Minibinder designs against a bacterial GIY-YIG nuclease family protein

Target, a GIY-YIG nuclease family protein or one domain of it: MTTLEKRFEQDMISIYTTAKKECGYNANRFLQMIGAKGGLATAKQLIGKPGGTDGFTTLWEHGRLDLSVEAYVLKPEYAELFTEDEKKMCRDRLLQFGYEIN

Starting minibinder, 91 residues: QSKLKKKVIKLFKKYAKALKNWAKQIKKFYDDDDEDKELVFEIKEAEKYIKELIKELKNENMSDEELRKILKEARKLFRKLRRKYFARLSR

Here is the predicted structure of the unmutated complex.
Amino acid sequence: MTTLEKRFEQDMISIYTTAKKECGYNANRFLQMIGAKGGLATAKQLIGKPGGTDGFTTLWEHGRLDLSVEAYVLKPEYAELFTEDEKKMCRDRLLQFGYEIN
Amino acid sequence: QSKLKKKVIKLFKKYAKALKNWAKQIKKFYDDDDEDKELVFEIKEAEKYIKELIKELKNENMSDEELRKILKEARKLFRKLRRKYFARLSR
Repeated sequence: MTTLEKRFEQDMISIYTTAKKECGYNANRFLQMIGAKGGLATAKQLIGKPGGTDGFTTLWEHGRLDLSVEAYVLKPEYAELFTEDEKKMCRDRLLQFGYEIN
Repeated sequence: QSKLKKKVIKLFKKYAKALKNWAKQIKKFYDDDDEDKELVFEIKEAEKYIKELIKELKNENMSDEELRKILKEARKLFRKLRRKYFARLSR
């Protein structure tokens, strides 16, 4: 696992912890998936689900799409980890819910 | 109580706004067949229902138990229509 992939995984764990602490949202399956296959593979699987996960909707309900996997996929430092199609999918999904990434 | 009610009203306003936007998106970009027209109708009826719930919440005293039941049903409806909407976008 590259240094960049390791950092991305640490961020996936961090958004789990923050969502639990600040939203009361306990994303147990998300954490279990990270443990089983790593943060990058987990993120790619979850963003590929049409319309996103129930977790994405839960974060939107709390006004915390900043904690979404989709928002992290679009961070410039992680651009090389994802295809243009994966990034477009995340961008479109976030825009459909009124979230702006600049 | 009053705090939960305010949170539920705020959330339902977010739901209604999202549903309105989704119906508008389908009509503008995808309204090609009967399935699309039926989805638009379903979304608009859900928006109407959510708006009626907001009025009811503002005008009636409700226990937290009643609020949680209403929230649970509205959330289920919203998440169902969200899945249908995004499945349509993926078609």

The site on the target includes a helical stretch carrying Thr57, Thr58, Trp60 and Glu61, a second carrying Gln96 and Phe97, and Gly51 in a loop. The binder meets it with helices 1 and 3. All structures and outcomes described here are computational predictions, not measurements.

Each design is made from the best one so far, called the template, and is compared with it. Substitutions are always in the binder, and residues belong to the binder unless marked as the target's.

The first design changes Ile54 to Ala, which raises predicted binding. Position 54 lies in helix 2, and neither side chain keeps in contact with the target. The interface does not explain the gain, though an indirect effect on how the binder's helices pack is possible. Ala54 enters the template.

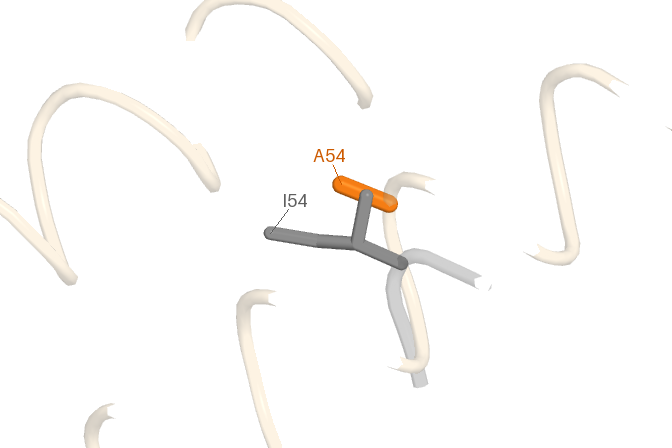
Ile54 to Ala, with no target residue near enough to draw; close-ups show the old side chain in gray, the new in orange and target residues in blue. Here and below, any dashes link polar atoms that lie close in one sampled model; the text follows the consensus of the predictions, so the two can differ.

For the Phe86 to His design, we'd expect weaker binding than the template's. Phe86, in helix 3, lies against target Gly51, Gln96 and Phe97. His stays against Gly51 and hydrogen-bonds to its backbone, but leaves the other residues. Arg82 also stops packing on target Thr57, and Tyr85 loses its hydrogen bond to target Gln96. The smaller, more polar ring apparently gives up more than its new bond returns, and Phe86 stays.

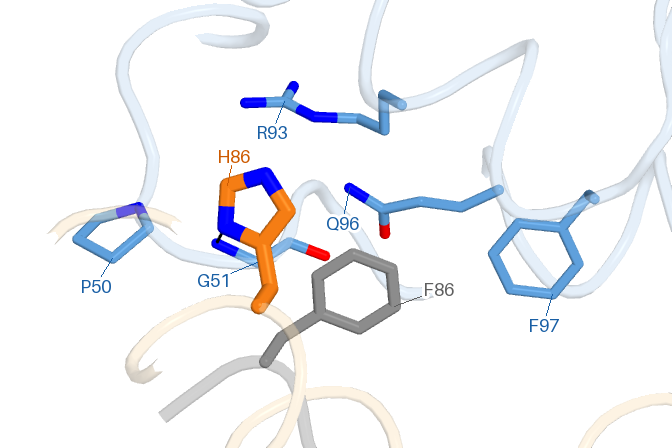
Phe86 to His, with target Pro50, Gly51, Arg93, Gln96 and Phe97.

With Phe78 changed to Ser, the binder is predicted to bind worse. Phe78, in helix 3, rests on the indole of target Trp60, whereas Ser makes no lasting contact. Arg82 again comes away from target Thr57. A small polar side chain probably leaves that broad nonpolar surface poorly covered, and the template keeps Phe78.

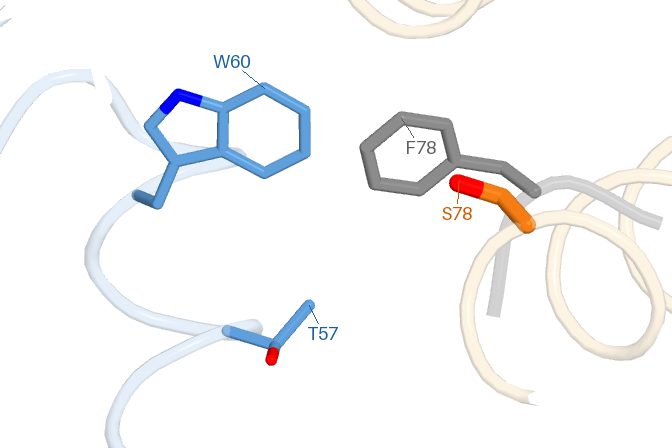
Phe78 to Ser, with target Thr57 and Trp60.

With Met62 changed to Leu, the design ranks alongside the template in predicted binding. This loop position has no persistent contact with the target in either form, so swapping similar hydrophobic side chains might be expected to matter little. Met62 is retained.

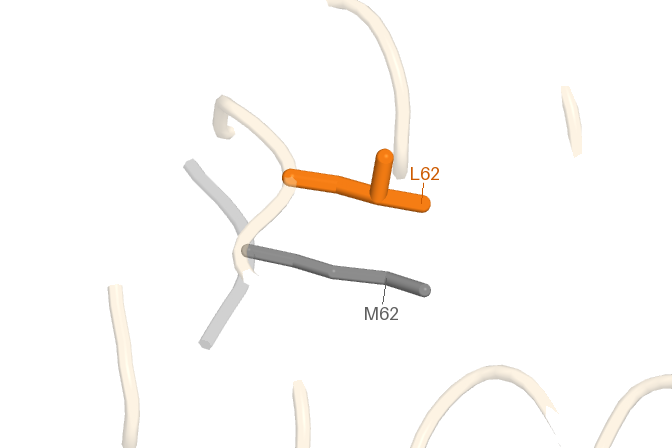
Met62 to Leu, with no target residue within drawing range.

Relative to the template, Asn21 to Leu gives a roughly equivalent binder in the predictions. Asn21, in helix 1, only grazes target Gln96, while Leu settles against it. Nonpolar contact with a polar side chain may be worth little here, and the substitution is not carried forward.

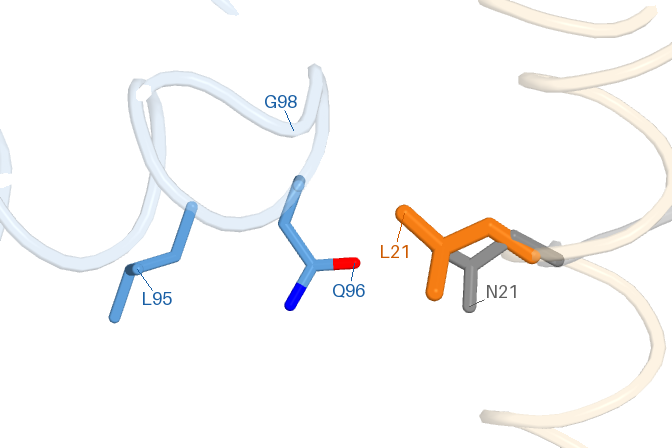
Asn21 to Leu, with target Leu95, Gln96 and Gly98.

The next design pairs Asn21 to Gln with Phe86 to Gln, and predicted binding falls sharply. No reliable complex is modelled, so the new contacts are unknown. Asn21 scarcely reaches the target and tolerates Leu, while Phe86 covers target Gly51, Gln96 and Phe97 and already fares worse as His. That makes the lost ring the likelier cause, but the substitutions are not separated. Neither is kept.

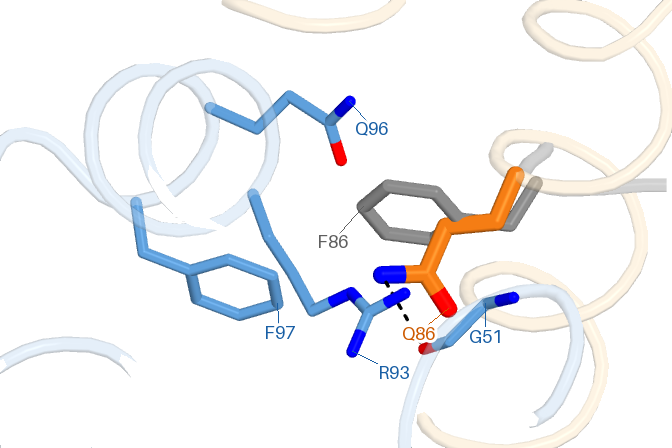
Phe86 to Gln, from the design that also has Asn21 to Gln, with target Gly51, Arg93, Gln96 and Phe97.

For Phe78 to Val, we'd expect far weaker binding than the template's. The ring that covers target Trp60 is gone, and the binder's placement becomes uncertain. Together with Ser, this suggests that the position needs the reach of a ring, and that hydrophobicity alone is not enough. The contacts do not show why Val does more harm than Ser, although its branched side chain is a poor fit for helices. Phe78 stays.

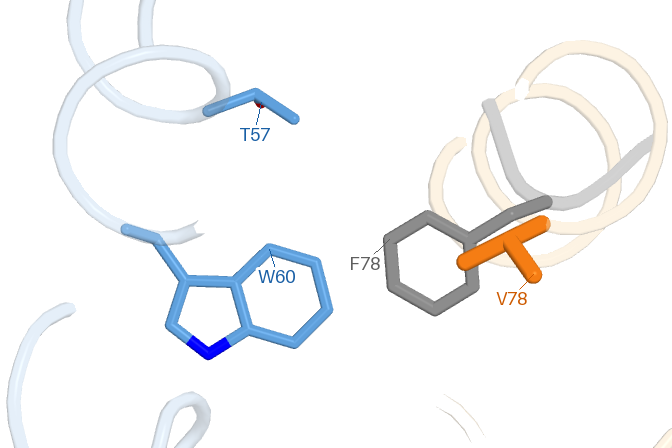
Phe78 to Val, with target Thr57 and Trp60.

With Phe78 to Tyr and Tyr85 to Met in place, the modelled binder binds much worse. It has no dependable position on the target. Tyr78 adds a hydroxyl to the ring that meets target Trp60, and Met85 removes the helix 3 ring and hydroxyl that pack and hydrogen-bond with target Gln96. A buried hydroxyl without a partner could be costly, as could losing the hold on Gln96. The design cannot distinguish these, and the template is unchanged.

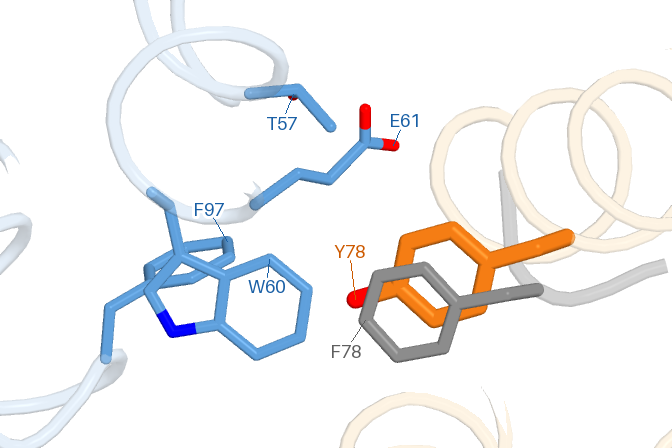
Phe78 to Tyr, from the design that also has Tyr85 to Met, with target Thr57, Trp60, Glu61 and Phe97.

With Trp22 changed to Val, the design ranks far below the template in predicted binding. In the template, this helix 1 tryptophan packs against target Phe97 and hydrogen-bonds to the backbone of target Gln96. Val has neither the broad ring nor the indole NH, which probably explains why no convincing complex forms in the model. Trp22 is retained.

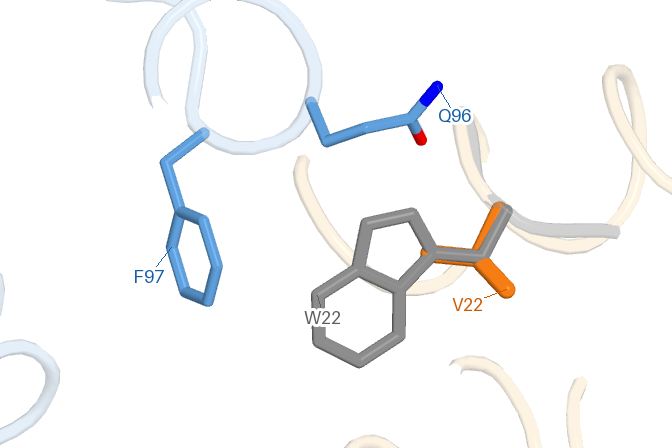
Trp22 to Val, laid onto the template's pose, with target Gln96 and Phe97.

Relative to the template, Arg75 to Asn makes a much poorer predicted binder. The binding arrangement becomes uncertain, even though Arg75, in helix 3, only brushes target Glu61 in this template. So light a contact does not account for the size of the loss. Arg75 does form a salt bridge with Glu61 in the starting design, so its length and positive charge may matter near this acidic residue. It stays.

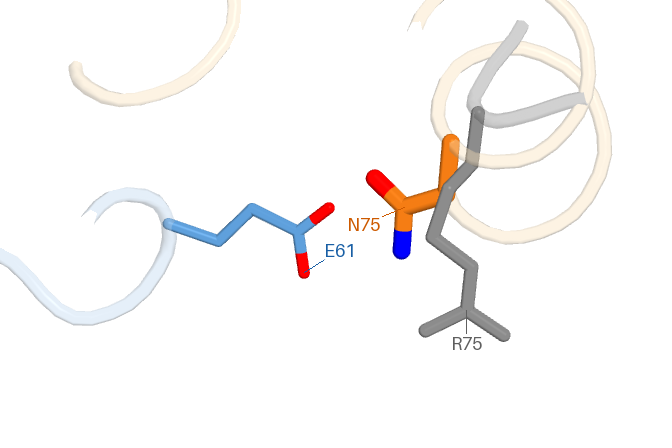
Arg75 to Asn, with target Glu61.

Here Leu11 to Gln, Phe78 to Met and Arg82 to Gln together lower predicted binding steeply. Leu11, in helix 1, normally lies against target Glu61, and Phe78 against target Trp60. Arg82, in helix 3, hydrogen-bonds to target Thr57 and the Gly51 backbone, and packs on target Thr57 and Phe97. With all of these disturbed at once, the model cannot place the binder with confidence. No single substitution can be blamed, and none is kept.

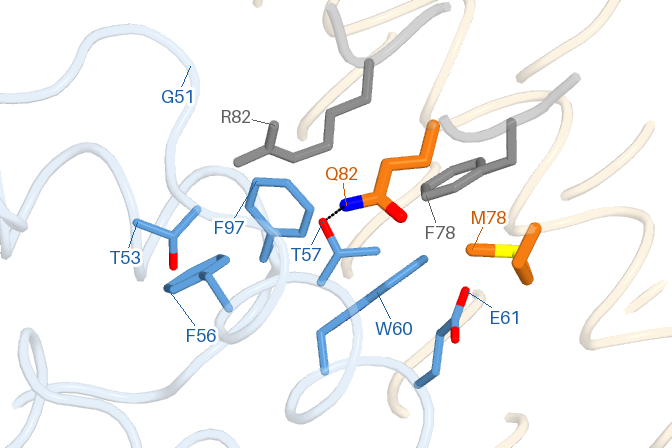
Arg82 to Gln and Phe78 to Met, from the design that also has Leu11 to Gln, with target residues including Gly51, Thr57, Trp60 and Phe97.

For the design combining Tyr15 to Arg with Phe78 to Tyr, we'd expect much weaker binding than the template's. Tyr15, in helix 1, packs against target Trp60 and Glu61 and hydrogen-bonds to the latter. Arg could in principle pair with the glutamate, but it lacks the ring, and no trustworthy complex emerges. Both designs containing Tyr78 fare badly, which casts suspicion on its hydroxyl, yet each also replaces an interface tyrosine. The template stands.

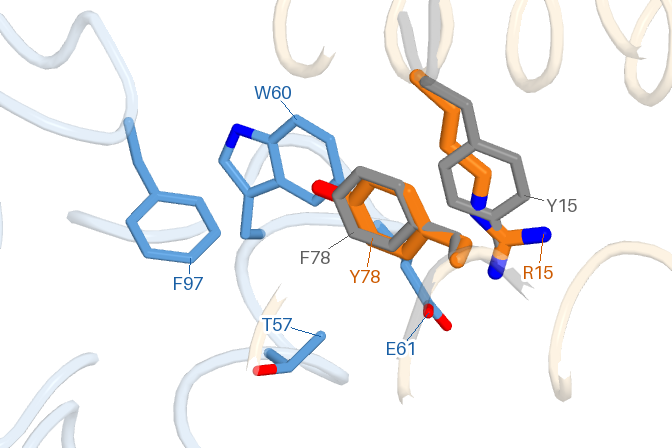
Tyr15 to Arg and Phe78 to Tyr, laid onto the template's pose, with target Thr57, Trp60, Glu61 and Phe97.

With Arg79 changed to Tyr, the binder is predicted to bind worse. From helix 3, Arg79 packs on target Thr57, hydrogen-bonds to target Thr58 and forms a salt bridge with target Glu61. Tyr packs against target Asp54, Thr57 and Glu61 and hydrogen-bonds to Glu61, but the charge pairing and the bond to Thr58 are lost. This acidic patch appears to prefer a positive charge to wider packing, so Arg79 remains.

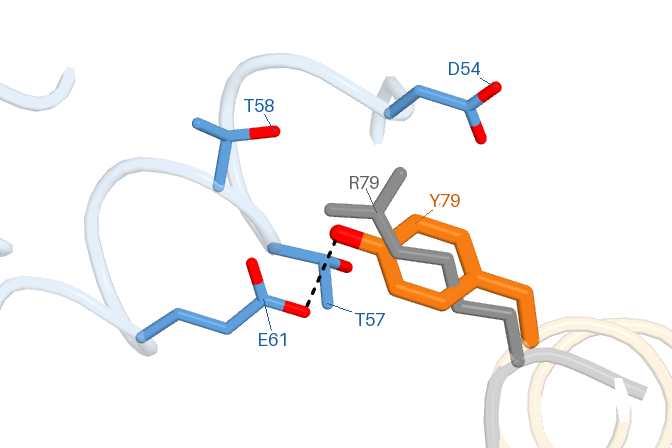
Arg79 to Tyr, with target Asp54, Thr57, Thr58 and Glu61.

With Lys7 changed to Trp, the design ranks above the template in predicted binding. Lys7, early in helix 1, has no settled contact with the target, whereas the indole reaches target His62. Other contacts shift as well. Phe78 now packs on target Thr57, Arg82 gives up that packing and its bond to the target Gly51 backbone, and Trp22 loses its bond to the target Gln96 backbone. Extending the interface with a ring against His62 seems to outweigh those losses. Trp7 joins the template.

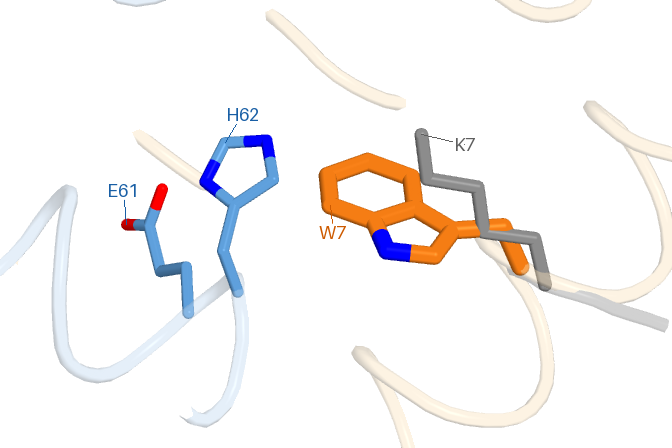
Lys7 to Trp, with target Glu61 and His62.

Relative to this template, Arg82 to Tyr makes a better predicted binder. Arg82 here hydrogen-bonds to target Thr57 and the Thr53 backbone, forms a salt bridge with target Asp54 and packs on target Phe97. Tyr trades those polar contacts for packing across target Gly51, Gln96 and Phe97, and a hydrogen bond to Gln96. Trp22 regains its backbone bond to that glutamine and Leu89 comes to rest against it, while Tyr85 loses its bond there and Phe86 leaves target Gln96 and Phe97.

The same swap that lowers predicted binding at position 79 thus raises it at 82. A likely reason is that position 82 can reach a largely uncharged surface, where a flat ring can lie close to a glycine and beside a phenylalanine. Tyr82 is carried forward.

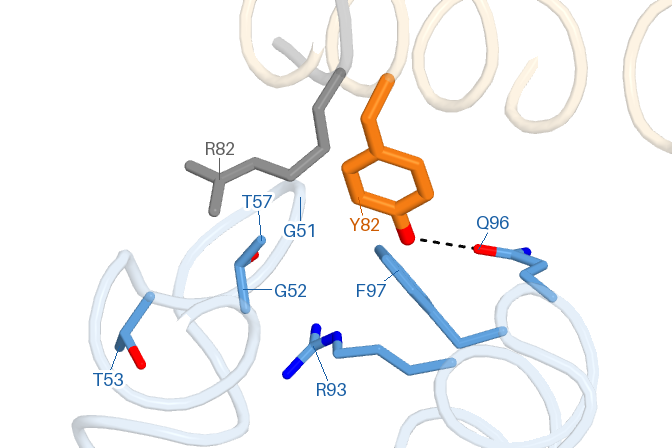
Arg82 to Tyr, with target residues including Gly51, Thr53, Thr57, Gln96 and Phe97.

Here Ala18 to Phe, Ile43 to Leu and Phe86 to Trp together raise predicted binding. Ala18, in helix 1, touches only target Trp60, while Phe extends from it to target Phe97 and Gly98. Position 43, in helix 2, stays clear of the target, and Trp86 lies against target Pro50 and Gly51 just as Phe86 does in the template. The wider reach of Phe18 is the most visible explanation, but it is not tested alone. All three substitutions enter the template.

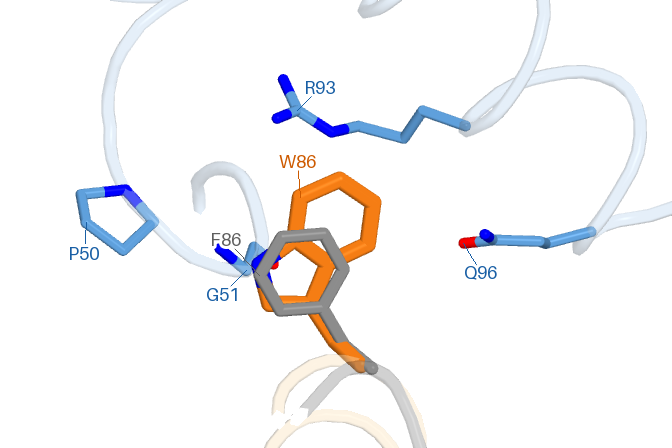
Phe86 to Trp, from the design that also has Ala18 to Phe and Ile43 to Leu, with target Pro50, Gly51, Arg93 and Gln96.

For the design with Trp7 to Arg, Phe18 to Val and Arg79 to Ser, we'd expect far weaker binding than the template's. It removes the ring against target His62, the ring spanning target Trp60, Phe97 and Gly98, and the charge paired with target Glu61. The model no longer finds a credible complex. The loss fits earlier results at these positions but cannot be divided among them, and all three are left as they were.

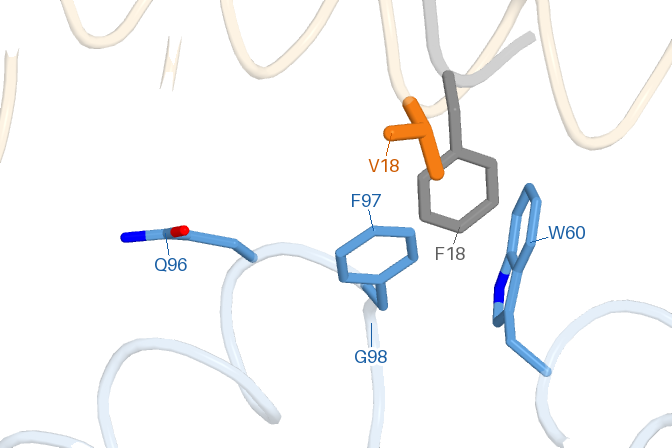
Phe18 to Val, from the design that also has Trp7 to Arg and Arg79 to Ser, with target Trp60, Gln96, Phe97 and Gly98.

With Lys14 changed to Val, the binder is predicted to bind much worse. Lys14, in helix 1, both packs on target Trp60 and hydrogen-bonds to its backbone, and Val keeps only the packing. Trp22 also loses its hold on target Gln96 and Phe97, and Phe78 leaves target Thr57, although Arg79 gains a hydrogen bond to that threonine. These shifts suggest that the long, amine-tipped lysine helps seat helix 1 across the site. Lys14 stays.

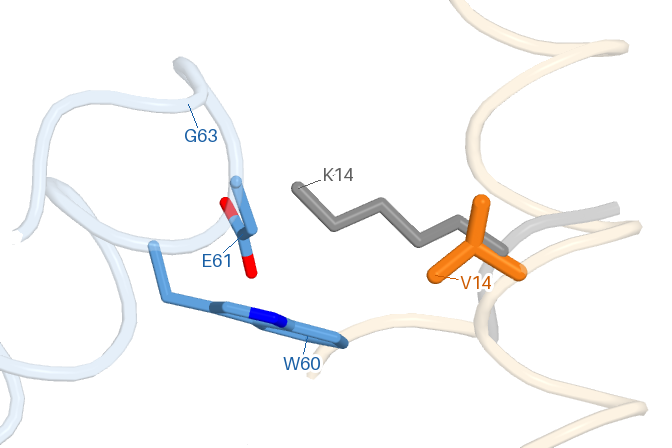
Lys14 to Val, with target Trp60, Glu61 and Gly63.

With Tyr82 to Trp and Ser90 to Asn, the design ranks above the template in predicted binding. Trp82 keeps the packing on target Gly51, Gln96 and Phe97, adds target Arg93, and hydrogen-bonds to the Gly51 backbone instead of Gln96. Tyr85 recovers its bond to target Gln96, Trp86 reaches target Met89, and Arg79 bonds to target Thr57 as Phe78 moves off it. Position 90, in helix 3, makes no sustained contact as either residue. The larger ring is therefore the likelier source of the gain, though it is not isolated. Both substitutions are kept.

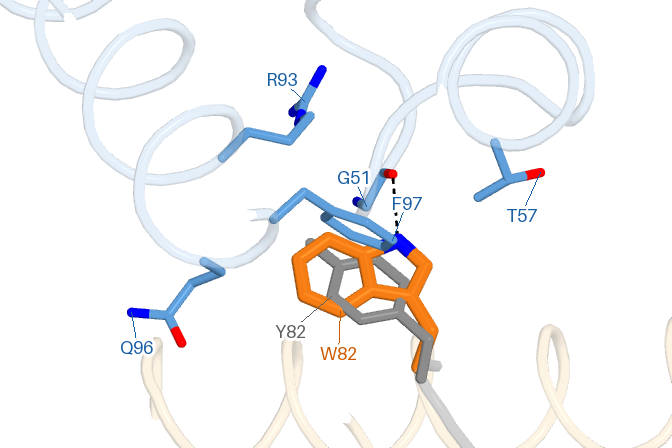
Tyr82 to Trp, from the design that also has Ser90 to Asn, with target Gly51, Thr57, Arg93, Gln96 and Phe97.

This last design is the best overall, with a confidently modelled interface and far stronger predicted binding than the start. It carries Lys7 to Trp, Ala18 to Phe, Ile43 to Leu, Ile54 to Ala, Arg82 to Trp, Phe86 to Trp and Ser90 to Asn.

Final sequence: QSKLKKWVIKLFKKYAKFLKNWAKQIKKFYDDDDEDKELVFELKEAEKYIKELAKELKNENMSDEELRKILKEARKLFRKLWRKYWARLNR

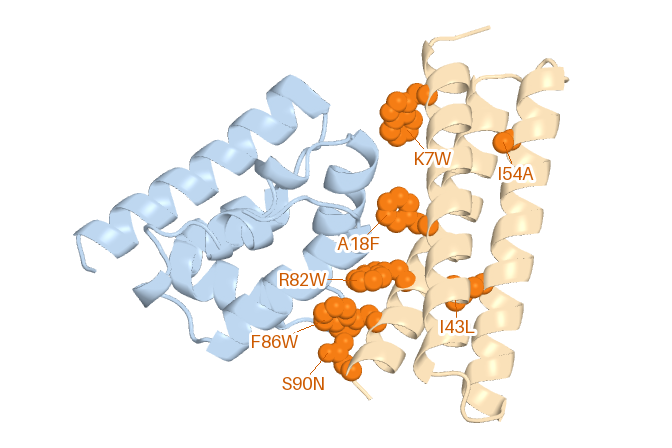
The final complex, with the target in pale blue, the binder in pale orange and side chains that differ from the start as orange spheres.

The predictions favor a binder that covers target Trp60 and Phe97 with aromatic side chains, supplied here by Tyr15, Phe18, Trp22 and Phe78. They also favor large rings at the ends of the site: Trp7 against target His62, and Trp82 and Trp86 against target Gly51 and Arg93. The support for Phe18, Trp86 and Trp over Tyr at 82 comes from combined substitutions. Around target Glu61, where Leu11 also packs, the predictions favor the positive charges of Arg75 and Arg79. Side chains that both pack and hydrogen-bond suit the rest, with Lys14 at the target Trp60 backbone and Trp22 and Tyr85 at target Gln96.

The predictions disfavor small side chains at 22 and 78, a short one at 14, neutral ones at 75 and 79, and smaller polar ones at 86. Tyr at 78 is suspect, though never tested alone. An added contact is not enough by itself, as Leu21 shows, and the favored changes are mainly those that extend aromatic packing while preserving the charge pairing with target Glu61.